Interviewer: The target is a transcriptional regulator protein from Hyphomicrobiales, possibly a single domain of it: MNDAPKPEGLRERKRRETSHRIAAAGLNAFLAKGYDATTLDEIAAAAGISRRTFFHYFKSKDEVLLASLSNYASMVKAMILAEPPSGSAIDIARGALLNLAGSFHASEMMATAKLMRESKTLRSRTHAGYLQLEQAIFDGLSELRPDEARNSLRLVSLVAVVALRLAVETWQQQQARHPLAEYVQDAFERLKAEIR

The starting design is an 83-residue minibinder: SLTFFERLRRRVPESVRRETAEAVLNFFLANPEAYVNFARRNGYRSFDEFVAGVRAFLGPEVFADFGDDLAELERLVRAARAQ

In silico complex, binder last:
Amino acid sequence: MNDAPKPEGLRERKRRETSHRIAAAGLNAFLAKGYDATTLDEIAAAAGISRRTFFHYFKSKDEVLLASLSNYASMVKAMILAEPPSGSAIDIARGALLNLAGSFHASEMMATAKLMRESKTLRSRTHAGYLQLEQAIFDGLSELRPDEARNSLRLVSLVAVVALRLAVETWQQQQARHPLAEYVQDAFERLKAEIR
Amino acid sequence: SLTFFERLRRRVPESVRRETAEAVLNFFLANPEAYVNFARRNGYRSFDEFVAGVRAFLGPEVFADFGDDLAELERLVRAARAQ
Repeated sequence: MNDAPKPEGLRERKRRETSHRIAAAGLNAFLAKGYDATTLDEIAAAAGISRRTFFHYFKSKDEVLLASLSNYASMVKAMILAEPPSGSAIDIARGALLNLAGSFHASEMMATAKLMRESKTLRSRTHAGYLQLEQAIFDGLSELRPDEARNSLRLVSLVAVVALRLAVETWQQQQARHPLAEYVQDAFERLKAEIR
Repeated sequence: SLTFFERLRRRVPESVRRETAEAVLNFFLANPEAYVNFARRNGYRSFDEFVAGVRAFLGPEVFADFGDDLAELERLVRAARAQ
């Protein structure tokens, strides 16, 4: 039996909301000065809390990073659910990922691309992040298209993540020379050409 | 045509709308530099229009809980635009 999510109480919502605010402050700091260079005290200060309060929510910077990657997956699901209802499942996934990628400026992403290449922790967690993203894409497509075959939606989700992963890797390799959205679009076009 | 939150409202059941709005806001709190392009691509000409979209998506009772996050996001977006 698969129960619907239970309504949560006010205290639980406030704790979750605070956790998300701390994760957001942490990710911003990681992207601004590097994962290794960012201290827990700096994250706590940016979130407006004490070090002691920080440890009520997270044990480490690694946990903050994992929570931040989960936020990205949740945003992609929201973007899929906001896509226009027309088109194939793969077109919907591409549109959502292009919407997300198109939100970033190339100039602001060069420092981020360098940090991702140089940080072993960011690279390692990117793999875990892609698994969370694949599930989020599948969940979003399944909700949007309940009548489509689930194995077909699973395939689309896997393909979309592969296309995105290639795009991010190429973008990093080229030091964010072009906006991420261009690399995403190119990856999907290359995939289309290979299948034809 | 429809804005981002208008399309979301059609698909997202009421029971998970708070979580969905939290995901969107937490993303931009972490990535305020991404907000301006997202807003333009998704039908929001001003931050006030984005806020109105969130309010329409959640309804006034749930929306009341988001004032601090929205004020912080506005501050971060303004700071990012100054660059």

Where do they meet?

Designer: Binder helix 1 lies against target A78, M79, L81 and A82. Helix 2 covers target H20, A24, Y72 and M75, and helix 3 meets the target around N99 to E108. Every structure and outcome here is a computed prediction, with no affinity measured.

Interviewer: What does L8V+E19D+F27W do to the binder?

Designer: Binder L8 rests on target A78, L81 and A82, E19 grazes target R16, and F27 sits among target Y72, M75, L100 and F104. The modelled interaction gets much weaker, with no reliable pose. Tryptophan may be too bulky for that hydrophobic patch, but the three mutations can't be separated.

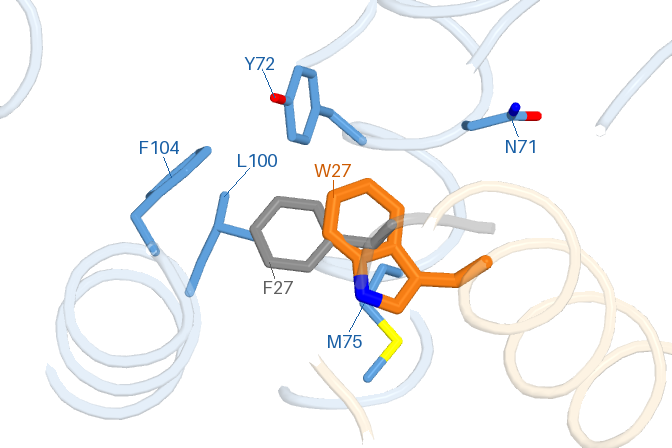
F27W beside target Y72, M75, L100 and F104, with the old side chain gray, the new one orange and target residues blue. These views use one predicted model apiece and draw its polar contacts as dashes; the text counts only contacts that most of the models share.

Interviewer: And A30F?

Designer: This helix 2 alanine touches target A24. With phenylalanine the modelled interaction gets stronger, making this the running best. The ring reaches target H20, A23, A67, S68 and N71, probably burying more surface.

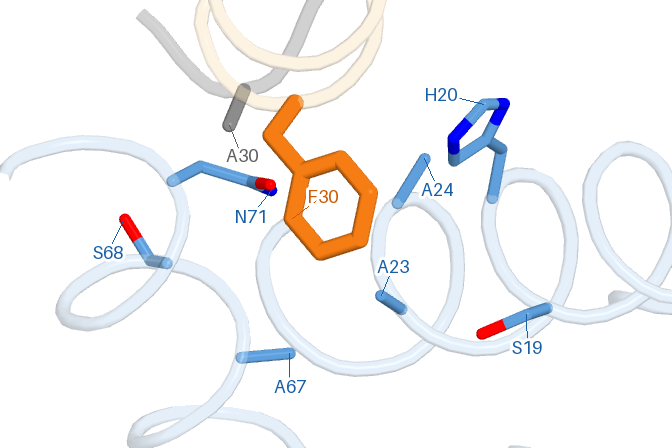
A30F among target H20, A23, A24, A67, S68 and N71.

Interviewer: What about F4M?

Designer: In helix 1, F4 lies on target A78, M79 and A82. The modelled interaction becomes far weaker, and the binder can't be placed with confidence. Methionine is also hydrophobic, so the ring's flat, rigid shape may be what matters.

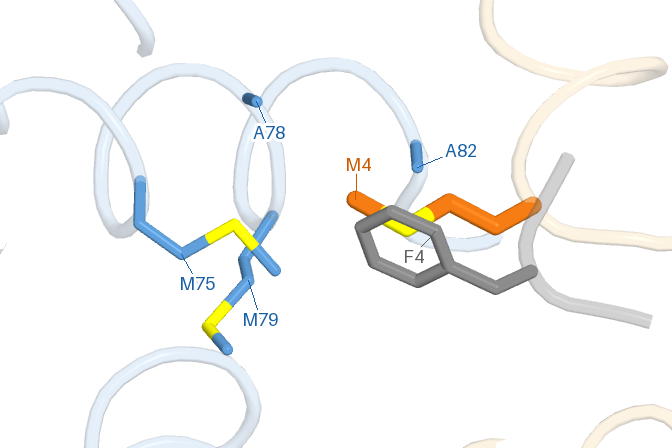
F4M with target M75, A78, M79 and A82.

Interviewer: How does N31G fare?

Designer: N31, in the loop after helix 2, leans on target F104. Glycine leaves the modelled interaction much weaker and the pose uncertain. It removes the side chain and may make the loop too flexible.

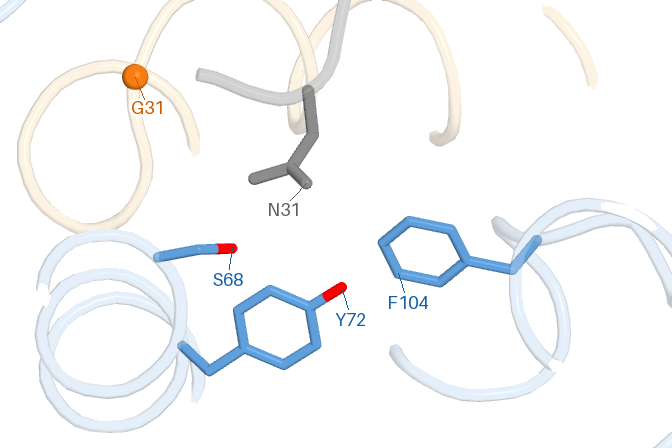
N31G laid onto the earlier pose, near target S68, Y72 and F104.

Interviewer: And E19W?

Designer: In the running best, this helix 2 glutamate touches target P5. The modelled interaction gets far weaker. Tryptophan finds no stable partner, and binder N31 loses target F104, so the bulk may disturb how the helix sits.

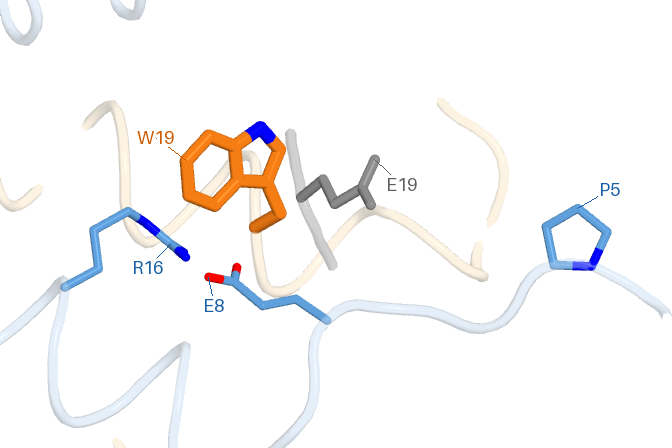
E19W near target P5, E8 and R16.

Interviewer: What happens with N37L?

Designer: N37, in helix 3, sits against target S103. The modelled interaction weakens, although leucine touches both target G102 and S103. That small, fairly polar surface may suit an amide better.

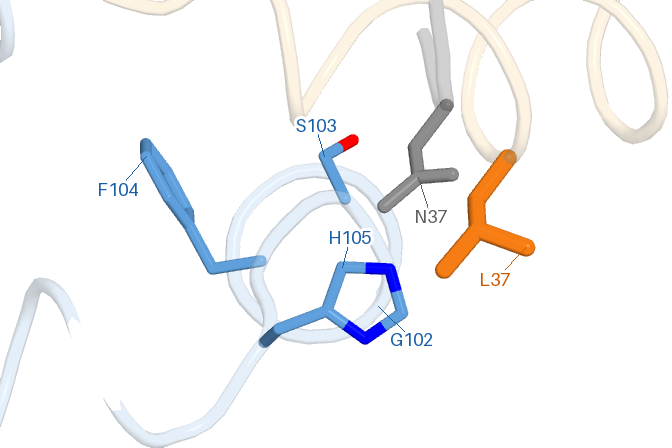
N37L beside target G102, S103, F104 and H105.

Interviewer: And D68N?

Designer: D68, in helix 5, lies near target E17, another negative charge. The result is a weaker modelled interaction. Asparagine only brushes that glutamate, and binder R11 loses its hydrogen bond to the target E83 backbone. Easing repulsion ought to help, so the local contacts don't explain this.

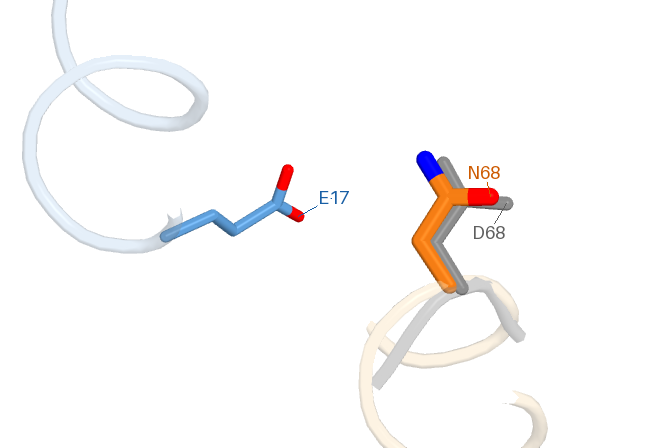
D68N next to target E17.

Interviewer: What does L8W+A23L+N31Y do?

Designer: Binder L8 touches target A78, L81 and A82, binder A23 meets target S74, and N31 meets target F104. The modelled interaction gets much weaker. W8 bonds to the target A78 backbone but leaves L81, L23 adds target N71 and M75, and Y31 keeps target F104. The pose shifts, perhaps because the larger side chains don't fit together.

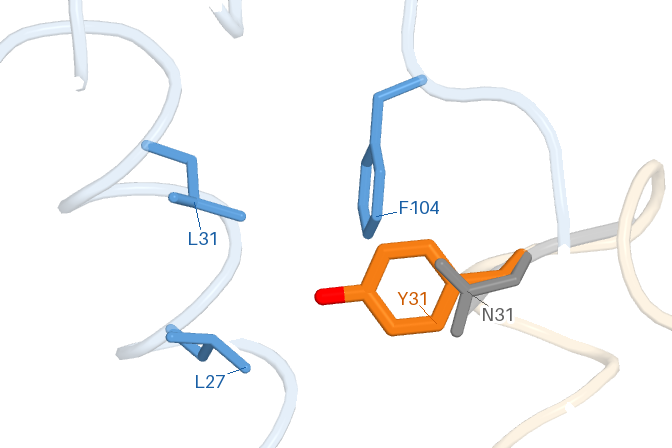
N31Y near target L27, L31 and F104, with the old binder laid onto the new pose.

Interviewer: How about R18D?

Designer: R18, in helix 2, touches target P7 and lies near the similarly charged target R13. The modelled interaction is about unchanged, so the running best stays. Aspartate hardly reaches that arginine, which may be why reversing the charge gains nothing.

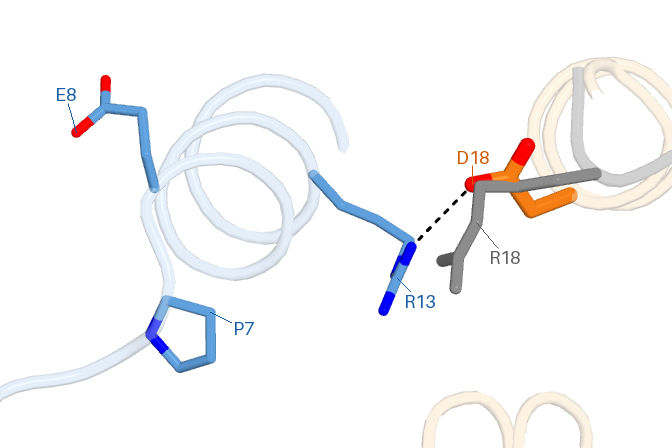
R18D with target P7, E8 and R13.

Interviewer: And N31M?

Designer: This is again the loop asparagine against target F104. The modelled interaction gets weaker, though methionine keeps that contact. With the glycine result, this suggests asparagine's shape or polarity suits the loop.

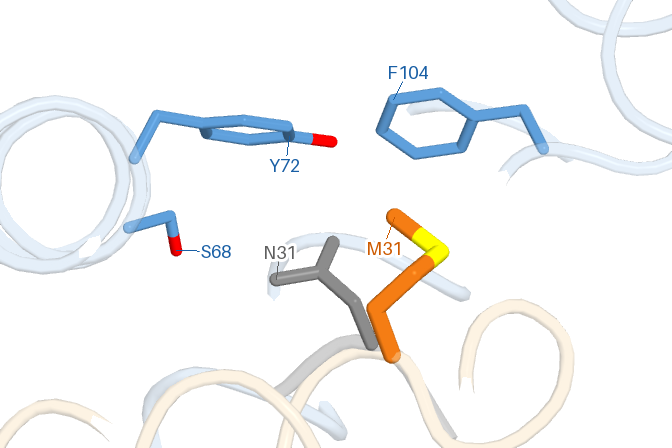
N31M beside target S68, Y72 and F104.

Interviewer: What comes of R11Q?

Designer: From helix 1, R11 hydrogen-bonds to the backbone of target L81 and E83 and touches target P85 and L144. The modelled interaction strengthens, and the mutation is kept. Glutamine retains both bonds and the L144 contact, so a shorter, neutral side chain may do the job with less flexibility to lose.

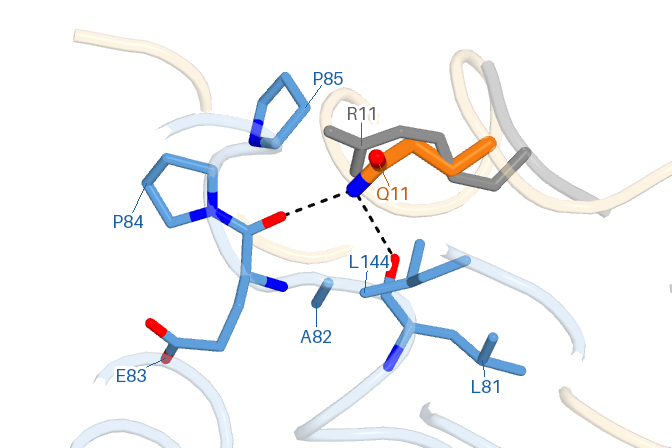
R11Q among target L81, E83, P85 and L144.

Interviewer: And E33S+R40P+D69Q?

Designer: In helix 3, E33 presses against target E108, while R40 has no steady partner. In helix 5, D69 forms a salt bridge with target R16 but lies near target E17. A stronger modelled interaction makes this the running best. S33 hydrogen-bonds to target E108 and, through its backbone, target H105. P40 makes no lasting contact, Q69 skims target E17, and binder E22 now pairs with target R16. Less repulsion between acids is plausible, though no mutation is isolated.

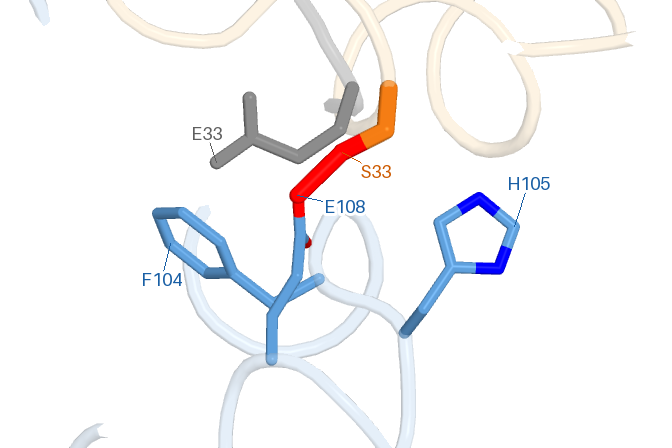
E33S with target F104, H105 and E108.

Interviewer: What about V16R?

Designer: This loop valine just grazes target P5. The modelled interaction stays about level, and the running best stands. Arginine forms a salt bridge with target E143 but approaches the positive target K77, and binder Q11 loses its bonds to the target backbone. Gains and losses may cancel.

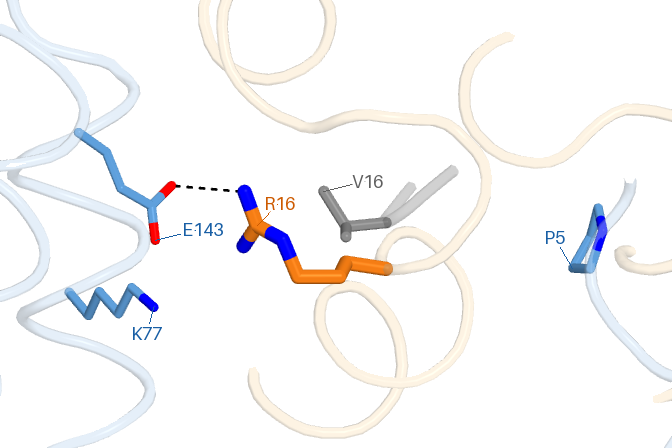
V16R near target P5, K77 and E143.

Interviewer: And V16R+F27Q+F28L?

Designer: Binder V16 grazes target P5, F27 contacts target Y72, M75, L100 and F104, and F28 also touches that methionine. Here the modelled interaction gets weaker. The arginine again pairs with target E143, but Q27 loses target L100 and F104, and L28 has no steady contact. Since V16R alone is neutral, losing the rings is the likely cause.

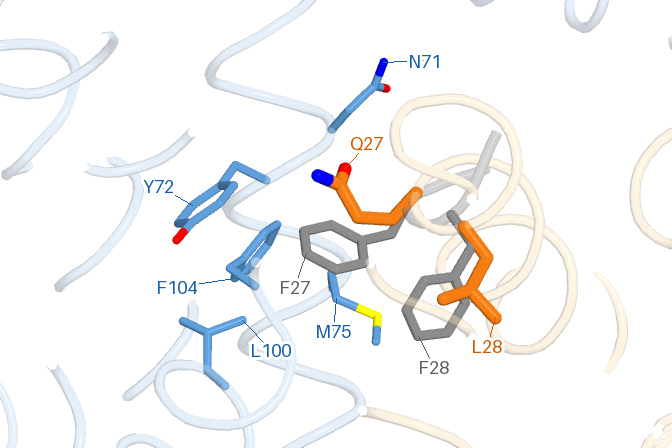
F27Q+F28L beside target Y72, M75, L100 and F104.

Interviewer: How does T20Y+F30V+N42H fare?

Designer: Binder T20 brushes target A78, F30 spans target H20, A23, A24, S68 and N71, and N42 hydrogen-bonds to target N99. The modelled interaction holds roughly steady, and none is kept. Y20 bonds to target K77 and covers target A78 and L81, V30 touches only target A24 and L27, and H42 keeps the bond. Contact gained at one position may offset contact lost at another.

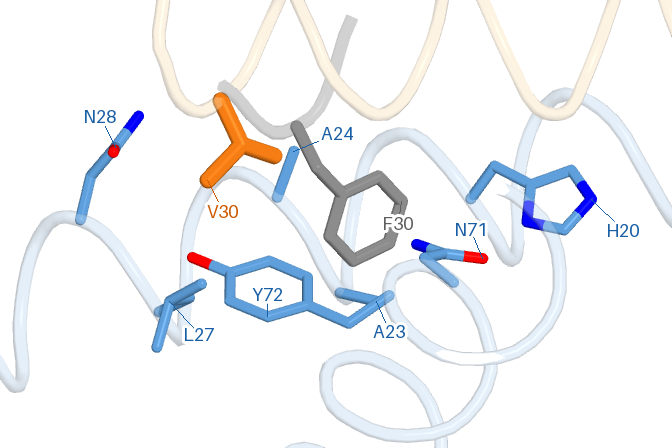
F30V among target H20, A23, A24, L27 and N71.

Interviewer: And Q11M+N26M+R41E?

Designer: Binder Q11 bonds to the target L81 and E83 backbone, N26 bonds to target H20, and R41 rests on target G102. The modelled interaction becomes much weaker. Both methionines keep contact but lose those bonds, although M26's backbone bonds to target N71. E41 has no stable partner, and binder N42 loses target N99. The lost hydrogen bonds probably matter collectively.

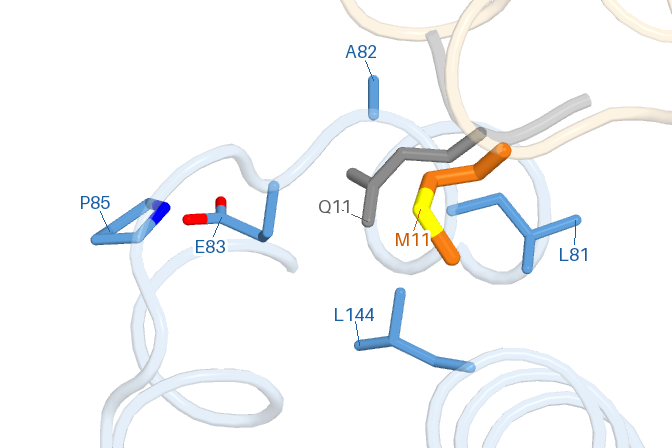
Q11M with target L81, E83, P85 and L144.

Interviewer: What does R7V+V16R+F30A do?

Designer: R7, in helix 1, touches target A82 and bonds to its backbone. V16 grazes target P5, and F30 spans the patch around target A24 and N71. The modelled interaction gets stronger, giving a new running best. V7 still touches target A82, binder R16 pairs with target E143, and A30 keeps only target A24. The contacts don't readily explain the gain. Since V16R alone is neutral and A30F helps an earlier design, these effects may depend on context.

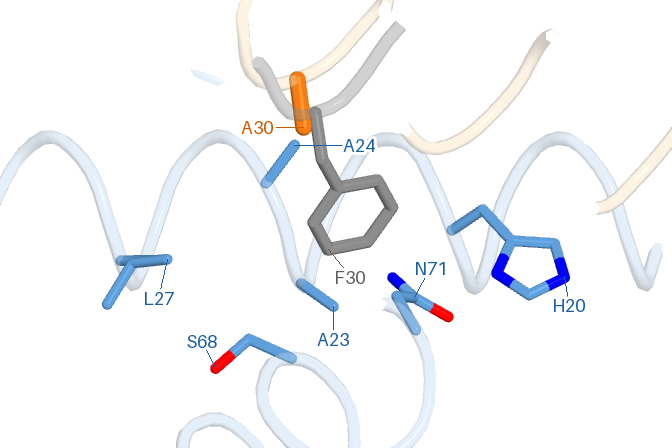
F30A beside target H20, A23, A24, S68 and N71.

Interviewer: And V24I+N31F+R41Q?

Designer: Binder V24 touches target M75, N31 now hydrogen-bonds to target Y72, and R41 bonds to target N99 and G102. The modelled interaction weakens. I24 adds target A78, F31 trades the bond for contact with target L27, L31 and F104, and Q41 bonds only to target N99. The extra packing apparently fails to repay the lost bonds.

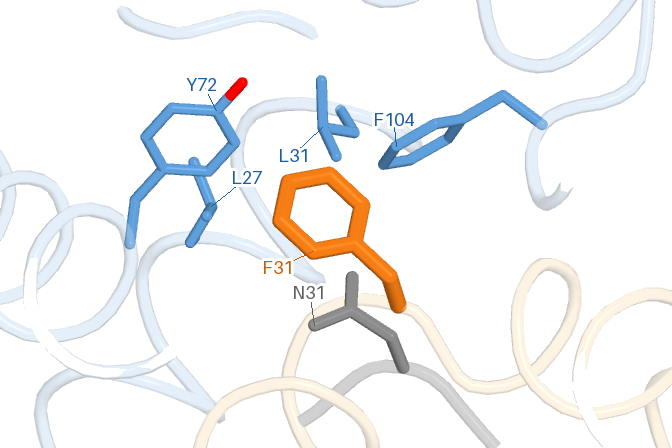
N31F among target L27, L31, Y72 and F104.

Interviewer: Which design is best overall?

Designer: The one carrying R7V+R11Q+V16R+E33S+R40P+D69Q, with alanine back at position 30. Its modelled interaction is much stronger than the starting design's, and its interface is confidently predicted: SLTFFEVLRRQVPESRRRETAEAVLNFFLANPSAYVNFAPRNGYRSFDEFVAGVRAFLGPEVFADFGDQLAELERLVRAARAQ

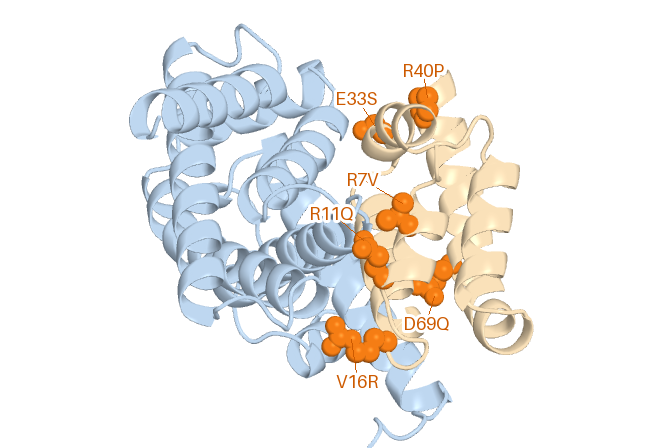
The final complex, with the target pale blue, the binder pale orange and side chains that differ from the start as orange spheres.

Interviewer: What does this target want from a binder?

Designer: The predictions favor a hydrophobic center, with binder F4 on target M79 and A82, and binder F27 and F28 around target M75. Around it they favor hydrogen bonds: Q11 to the target L81 and E83 backbone, and N31 to target Y72. They also prefer asparagine to leucine at binder 37, beside target S103. Binder N26, S33 and R41 look useful too, though the evidence comes from combined mutations. Position 30 accepts small or large hydrophobic side chains, depending on context.

The predictions argue against replacing the central rings, putting tryptophan at binder 19, neutralizing binder D68, putting glycine at 31, or trading hydrogen bonds for hydrophobic bulk.